# Designing a minibinder for a helix-turn-helix regulator

The target is a helix-turn-helix transcriptional regulator from Actinomycetes.

Target sequence: MAKDDQLFYCPVELALDVIGGKWATIVLSLLKEGVHRYGALRRRVPQVSEKVLVQRLRSLEERGLIARHSDCGKPPLAVSYRLTEEGESLVPVLNALYAWGEQRASRTGIGFVAVAEQASAASP

Starting binder: MSEKAKELFEELKKVDEDDFDEVRKLIREFLEEKGYDPDEQLDEVVGLYASNRDEFEEFIKILQ

The two are predicted to dock like this:
Amino acid sequence: MAKDDQLFYCPVELALDVIGGKWATIVLSLLKEGVHRYGALRRRVPQVSEKVLVQRLRSLEERGLIARHSDCGKPPLAVSYRLTEEGESLVPVLNALYAWGEQRASRTGIGFVAVAEQASAASP
Amino acid sequence: MSEKAKELFEELKKVDEDDFDEVRKLIREFLEEKGYDPDEQLDEVVGLYASNRDEFEEFIKILQ
């Protein structure tokens, strides 16, 4: 079987190509939470360069996972993004990865910066 | 289109479209020259520039 740039070895590799950037998961999570305006998205992730944010939004849009709307006919301008139906289908996948990561961290004693409170409530 | 809008478009052609520090500077200067508060509009105008150049250009033209 010939290998080339347009083929994947398995469906997991394809999924990781779609979501495998740190910022893709964060952008999708913010959109699910109702953060739709470009400016609001940018302000929620100030640690990411605007170049990277824009590239991520373009990639997700080109793949059909998010849709862009703009009302540019009159001020004030509003540019917003929403999950498409296909983009919504990724949310359970991301939730499963999150749950797996939590379970692994629990078993191995790895802590998260903001995770300590949930463990104390469950321990008698 | 206004002379300021034409100048903005010419300056933007000289800048790498992914150089958002420079893009923001140019758009900020334009908004200030037109009397708009950039703190209220800049992020959204840059977002339009980044996402749809034709819509960005039409928006700039109506600010004349």

All structures and binding effects here are computed, and only experiments could confirm them.

## Helix 3 and the following loop

Step 1. What happens when the binder takes Asp43Tyr, Glu44Tyr and Ser51Leu?

Prediction: Computed binding goes down sharply. No reliable bound structure emerges. Losing Asp43's salt bridges to target Arg42 and Arg43 may contribute, but the changes cannot be separated. The starting design remains the parent, the best so far, on which the next step builds.

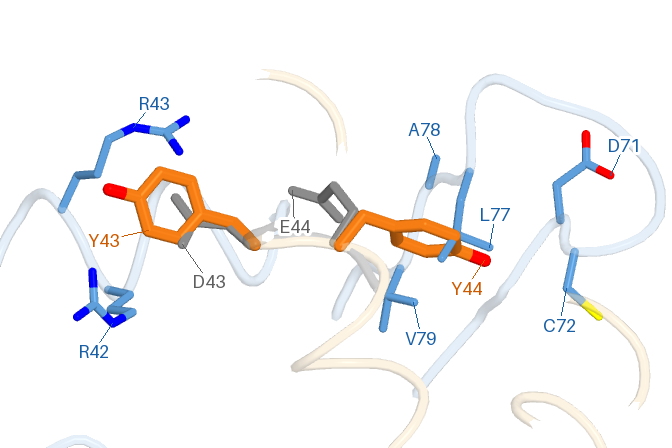
Glu44Tyr and Asp43Tyr, overlaid on the parent's pose near target Arg42, Arg43, Leu77 and Val79, with old side chains gray, new ones orange and target residues blue. Dashes in these pictures mark polar contacts in a single prediction; some don't hold up in repeat predictions, and the text doesn't count them.

Step 2. How does Asn52Lys fare in the binder's loop?

Prediction: Predicted affinity decreases. Asn52 only grazes target Arg68, and the variant cannot be placed reliably. Lysine's positive charge may repel that arginine.

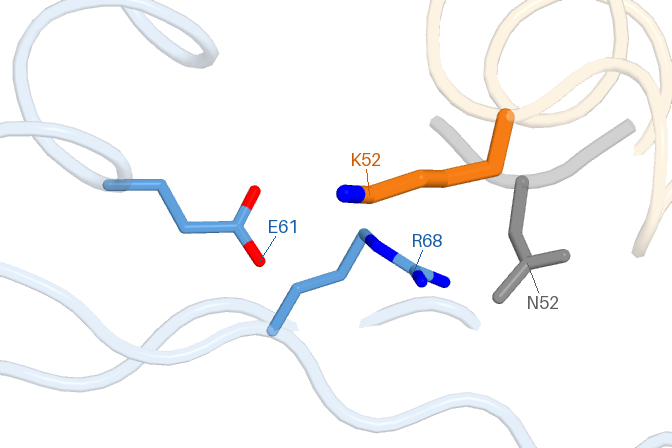
Asn52Lys near target Glu61 and Arg68.

Step 3. What does Gly47Ile do in helix 3?

Prediction: Computed binding goes up, and this becomes the parent. Glycine scarcely reaches target Tyr38 and Val79, whereas isoleucine nestles against both, plus Val54 and Tyr81. Its branched side chain probably fills a hydrophobic pocket.

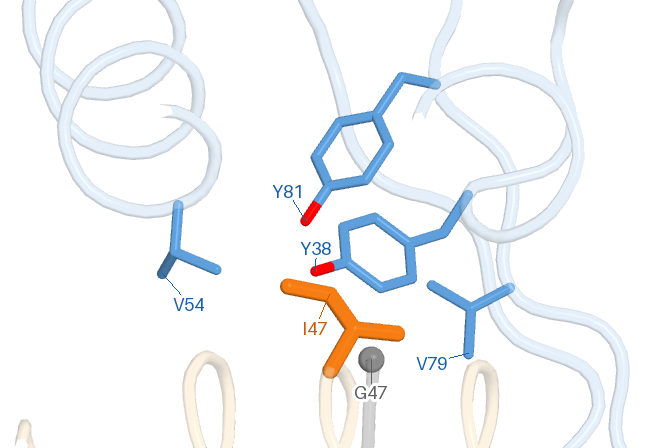
Gly47Ile among target Tyr38, Val54, Val79 and Tyr81.

Step 4. What follows from Tyr36Leu, Glu44Gln and Val46Tyr?

Prediction: A large predicted loss. Binder position 44 gives up its salt bridge to target Arg37 and its hydrogen bond to the Gly39 backbone. The new Tyr46 meets target Glu50, while binder Phe20 loses target Val54. Position 36 stays peripheral. No single cause is isolated.

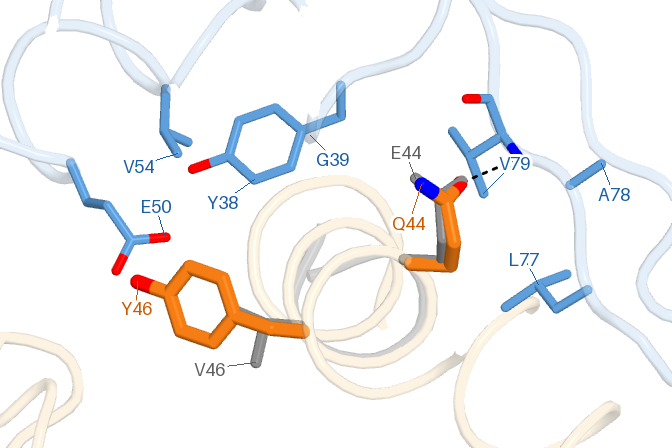
Glu44Gln and Val46Tyr near target Gly39, Glu50, Leu77 and Val79.

Step 5. How about Glu22Ala, Gln41Glu and Glu44Gly?

Prediction: The design is more likely to bind, by the model, and all three changes carry forward. Binder Glu41 keeps a hydrogen bond to the target's Leu77 backbone, and position 22 has no lasting contact. Gly44 surrenders glutamate's salt bridge and hydrogen bonds, so the contacts do not readily explain the gain.

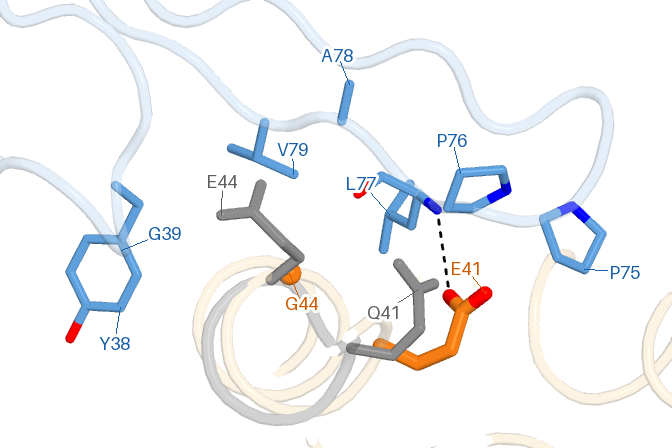
Glu44Gly and Gln41Glu near target Gly39, Pro76, Leu77 and Val79.

## Where helices 3 and 4 meet the target

Step 6. What comes of Ile47Phe, Leu48Pro and Ile62Ala?

Prediction: Predicted affinity decreases greatly. No dependable complex is modelled. Proline may disrupt helix 3, and phenylalanine may crowd isoleucine's pocket, but neither is tested alone.

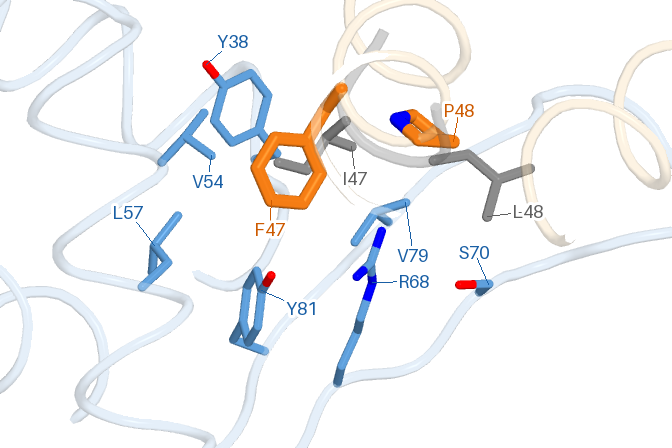
Ile47Phe and Leu48Pro near target Tyr38, Val54, Val79 and Tyr81.

Step 7. What do Asn52Asp, Glu55Gln and Phe59Tyr bring?

Prediction: A predicted gain, and all three join the parent. Binder Asp52 forms a salt bridge with target Arg68, while position 55 trades its own bridge to that arginine for a hydrogen bond. Binder Tyr59 retains the ring's packing and adds a hydrogen bond to the target's Leu77 backbone. Any of these may help.

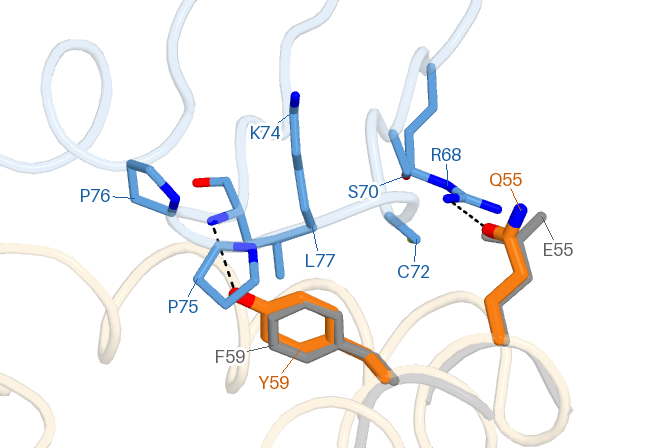
Phe59Tyr and Glu55Gln near target Arg68, Cys72, Pro75 and Leu77.

Step 8. What is the effect of Leu48Trp?

Prediction: Computed binding goes far down. Leucine rests against target Cys72 and Leu77. Tryptophan gains a hydrogen bond to target Ser70, but binder Val45, Ser51 and Tyr59 lose contacts, suggesting that its bulk unsettles its neighbours.

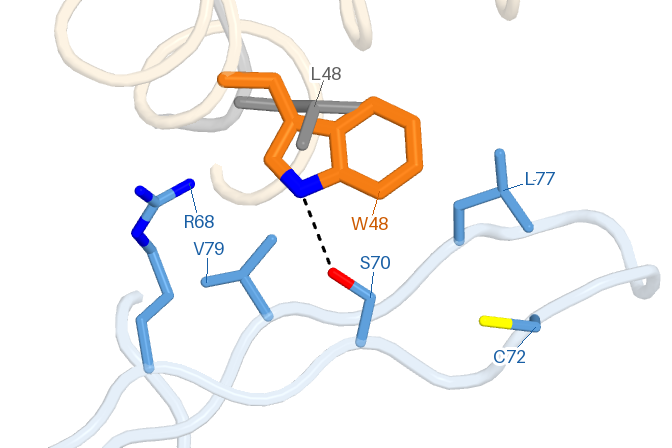
Leu48Trp near target Ser70, Cys72, Leu77 and Val79.

Step 9. What if Leu48Trp comes with Glu40His and Asp52Leu?

Prediction: Binding is much less likely, by the model. The bound arrangement is uncertain, but tryptophan is already unfavorable alone, and leucine cannot replace Asp52's salt bridge to target Arg68.

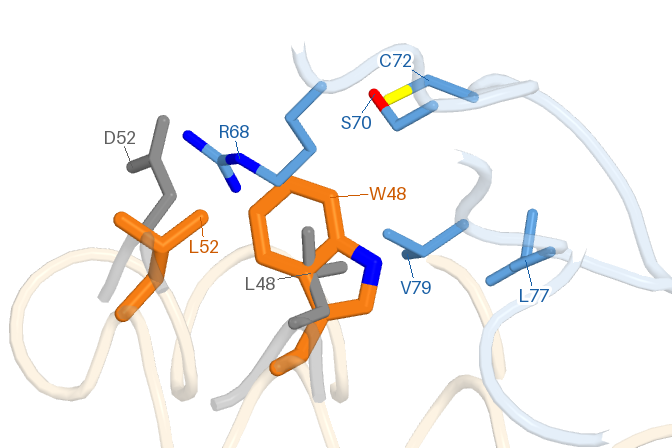
Leu48Trp and Asp52Leu near target Arg68, Ser70 and Cys72.

## The surface around target Val54

Step 10. How does helix 2 take Phe20Asn?

Prediction: The predicted loss is large. Phenylalanine lies against target Glu50, Lys51 and Val54. Asparagine hydrogen-bonds to the Lys51 backbone but keeps packing only against Glu50, so broad nonpolar coverage appears to matter more.

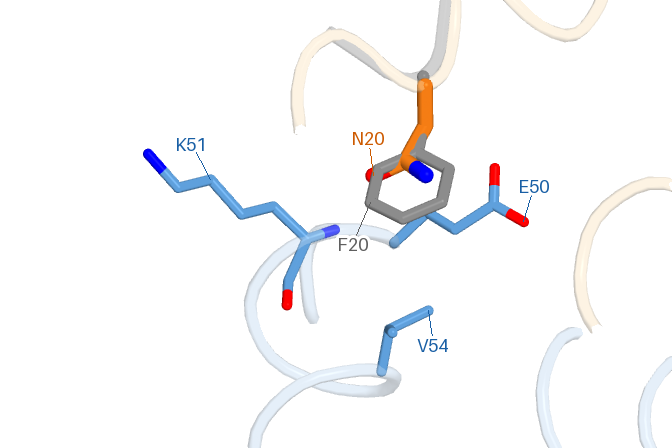
Phe20Asn beside target Glu50, Lys51 and Val54.

Step 11. Where does Ala50Tyr in helix 3 lead?

Prediction: Computed binding goes down. Tyrosine reaches target Val54, but the hydrogen bond from the binder's backbone to target Arg58 disappears. The larger ring may shift that backbone.

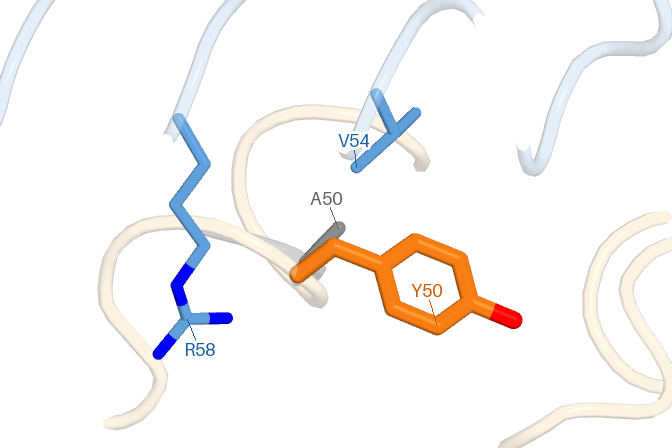
Ala50Tyr beside target Val54 and Arg58.

Step 12. What about Ile47Asp?

Prediction: Predicted affinity decreases steeply. Aspartate hydrogen-bonds to target Tyr81 but loses isoleucine's contacts with Val54 and Val79. Burying a charge among these hydrophobic residues is probably costly.

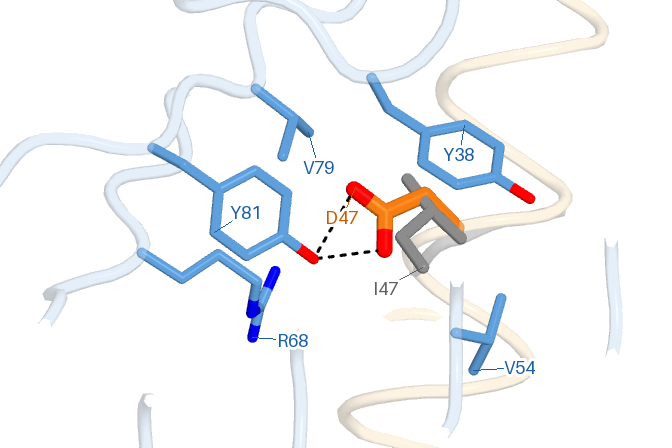
Ile47Asp among target Tyr38, Val54, Val79 and Tyr81.

## Along the target's strands and loop

Step 13. How do Glu41Gln, Gly44Ser and Val45Leu fare?

Prediction: This is a predicted loss. Binder positions 41 and 45 keep their contacts, and Ser44 adds hydrogen bonds to the backbone of target Leu77 and Val79. However, binder Leu48 loses target Cys72, and Asp52 loses its bridge to target Arg68, which may outweigh the additions.

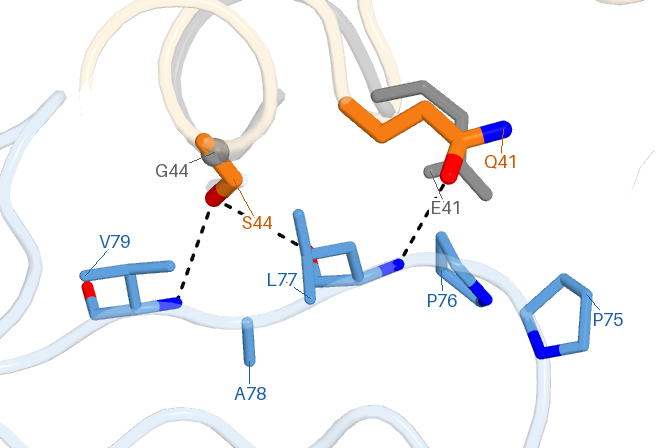
Glu41Gln and Gly44Ser near target Pro76, Leu77 and Val79.

Step 14. What results from Glu41Gln, Ile47Ala and Ile62Met?

Prediction: Computed binding goes down substantially. Alanine cannot reach target Val54 or Tyr81, and binder Tyr59 loses its hydrogen bond to target Leu77. An underfilled pocket would agree with step 3, though the other changes may contribute.

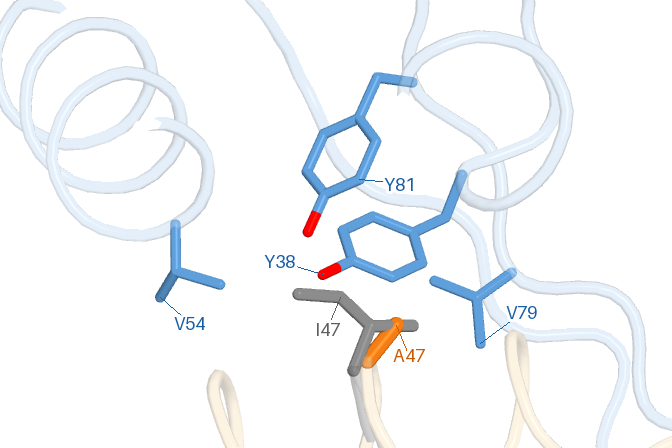
Ile47Ala among target Tyr38, Val54, Val79 and Tyr81.

Step 15. What happens with Phe20Tyr, Leu48His and Leu63Val?

Prediction: The variant is far less likely to bind, by the model. Binder Tyr20 preserves phenylalanine's contacts, but Val63 loses target Pro75. Like tryptophan, His48 hydrogen-bonds to target Ser70 while neighbouring packing is lost, hinting that leucine's shape fits better.

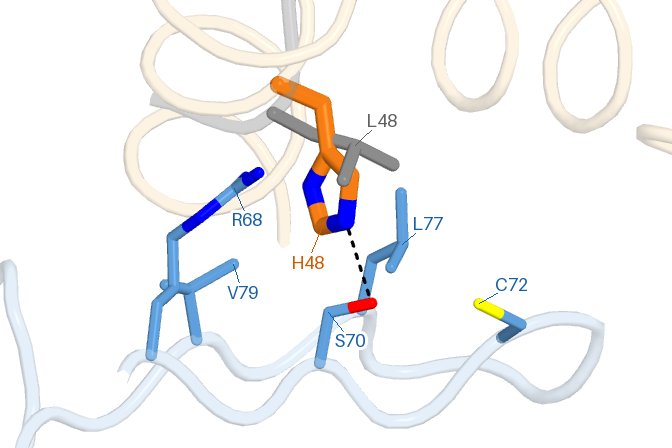
Leu48His near target Ser70, Cys72, Leu77 and Val79.

Step 16. What do Ile47Met, Ser51Ala and Tyr59Phe do?

Prediction: They bring a large predicted loss. Each keeps its packing partners, but phenylalanine lacks the hydroxyl to bond with the target's Leu77 backbone. Methionine's flexibility may also cost something. The contacts alone do not explain so large a drop.

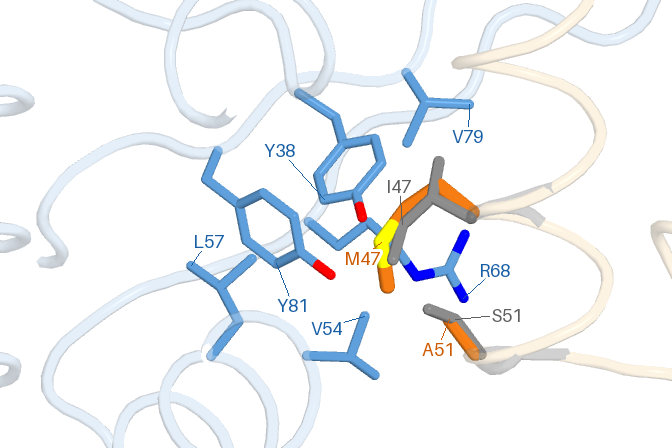
Ile47Met and Ser51Ala near target Tyr38, Val54, Arg68 and Tyr81.

## The whole interface

The best design comes from step 7, with computed binding far above the start. It carries Glu22Ala, Gln41Glu, Glu44Gly, Gly47Ile, Asn52Asp, Glu55Gln and Phe59Tyr.

Final binder: MSEKAKELFEELKKVDEDDFDAVRKLIREFLEEKGYDPDEELDGVVILYASDRDQFEEYIKILQ

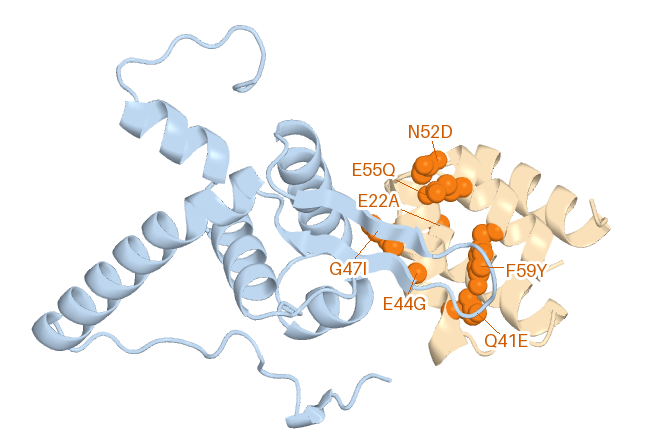
The final complex, with the target pale blue, the binder pale orange and side chains that differ from the start as orange spheres.

The predictions favor three hydrophobic binder anchors, each supported by single changes. Ile47 fits among target Tyr38, Val54, Val79 and Tyr81. Leu48 sits against target Cys72 and Leu77, and Phe20 covers target Glu50, Lys51 and Val54.

Around them, the favored binder pairs Asp43 with target Arg42 and Arg43, and Asp52 with target Arg68. Its Glu41 and Tyr59 hydrogen-bond to the target's Leu77 backbone, and it has glycine at 44. These preferences are less certain because they come mostly from combined changes. Small Ala50 keeps a backbone hydrogen bond to target Arg58.

The predictions argue against aspartate at binder position 47, asparagine at 20, bulky rings at 48 or 50, and lysine at 52. Above all, they disfavor trading well-fitted hydrophobic packing for an extra hydrogen bond.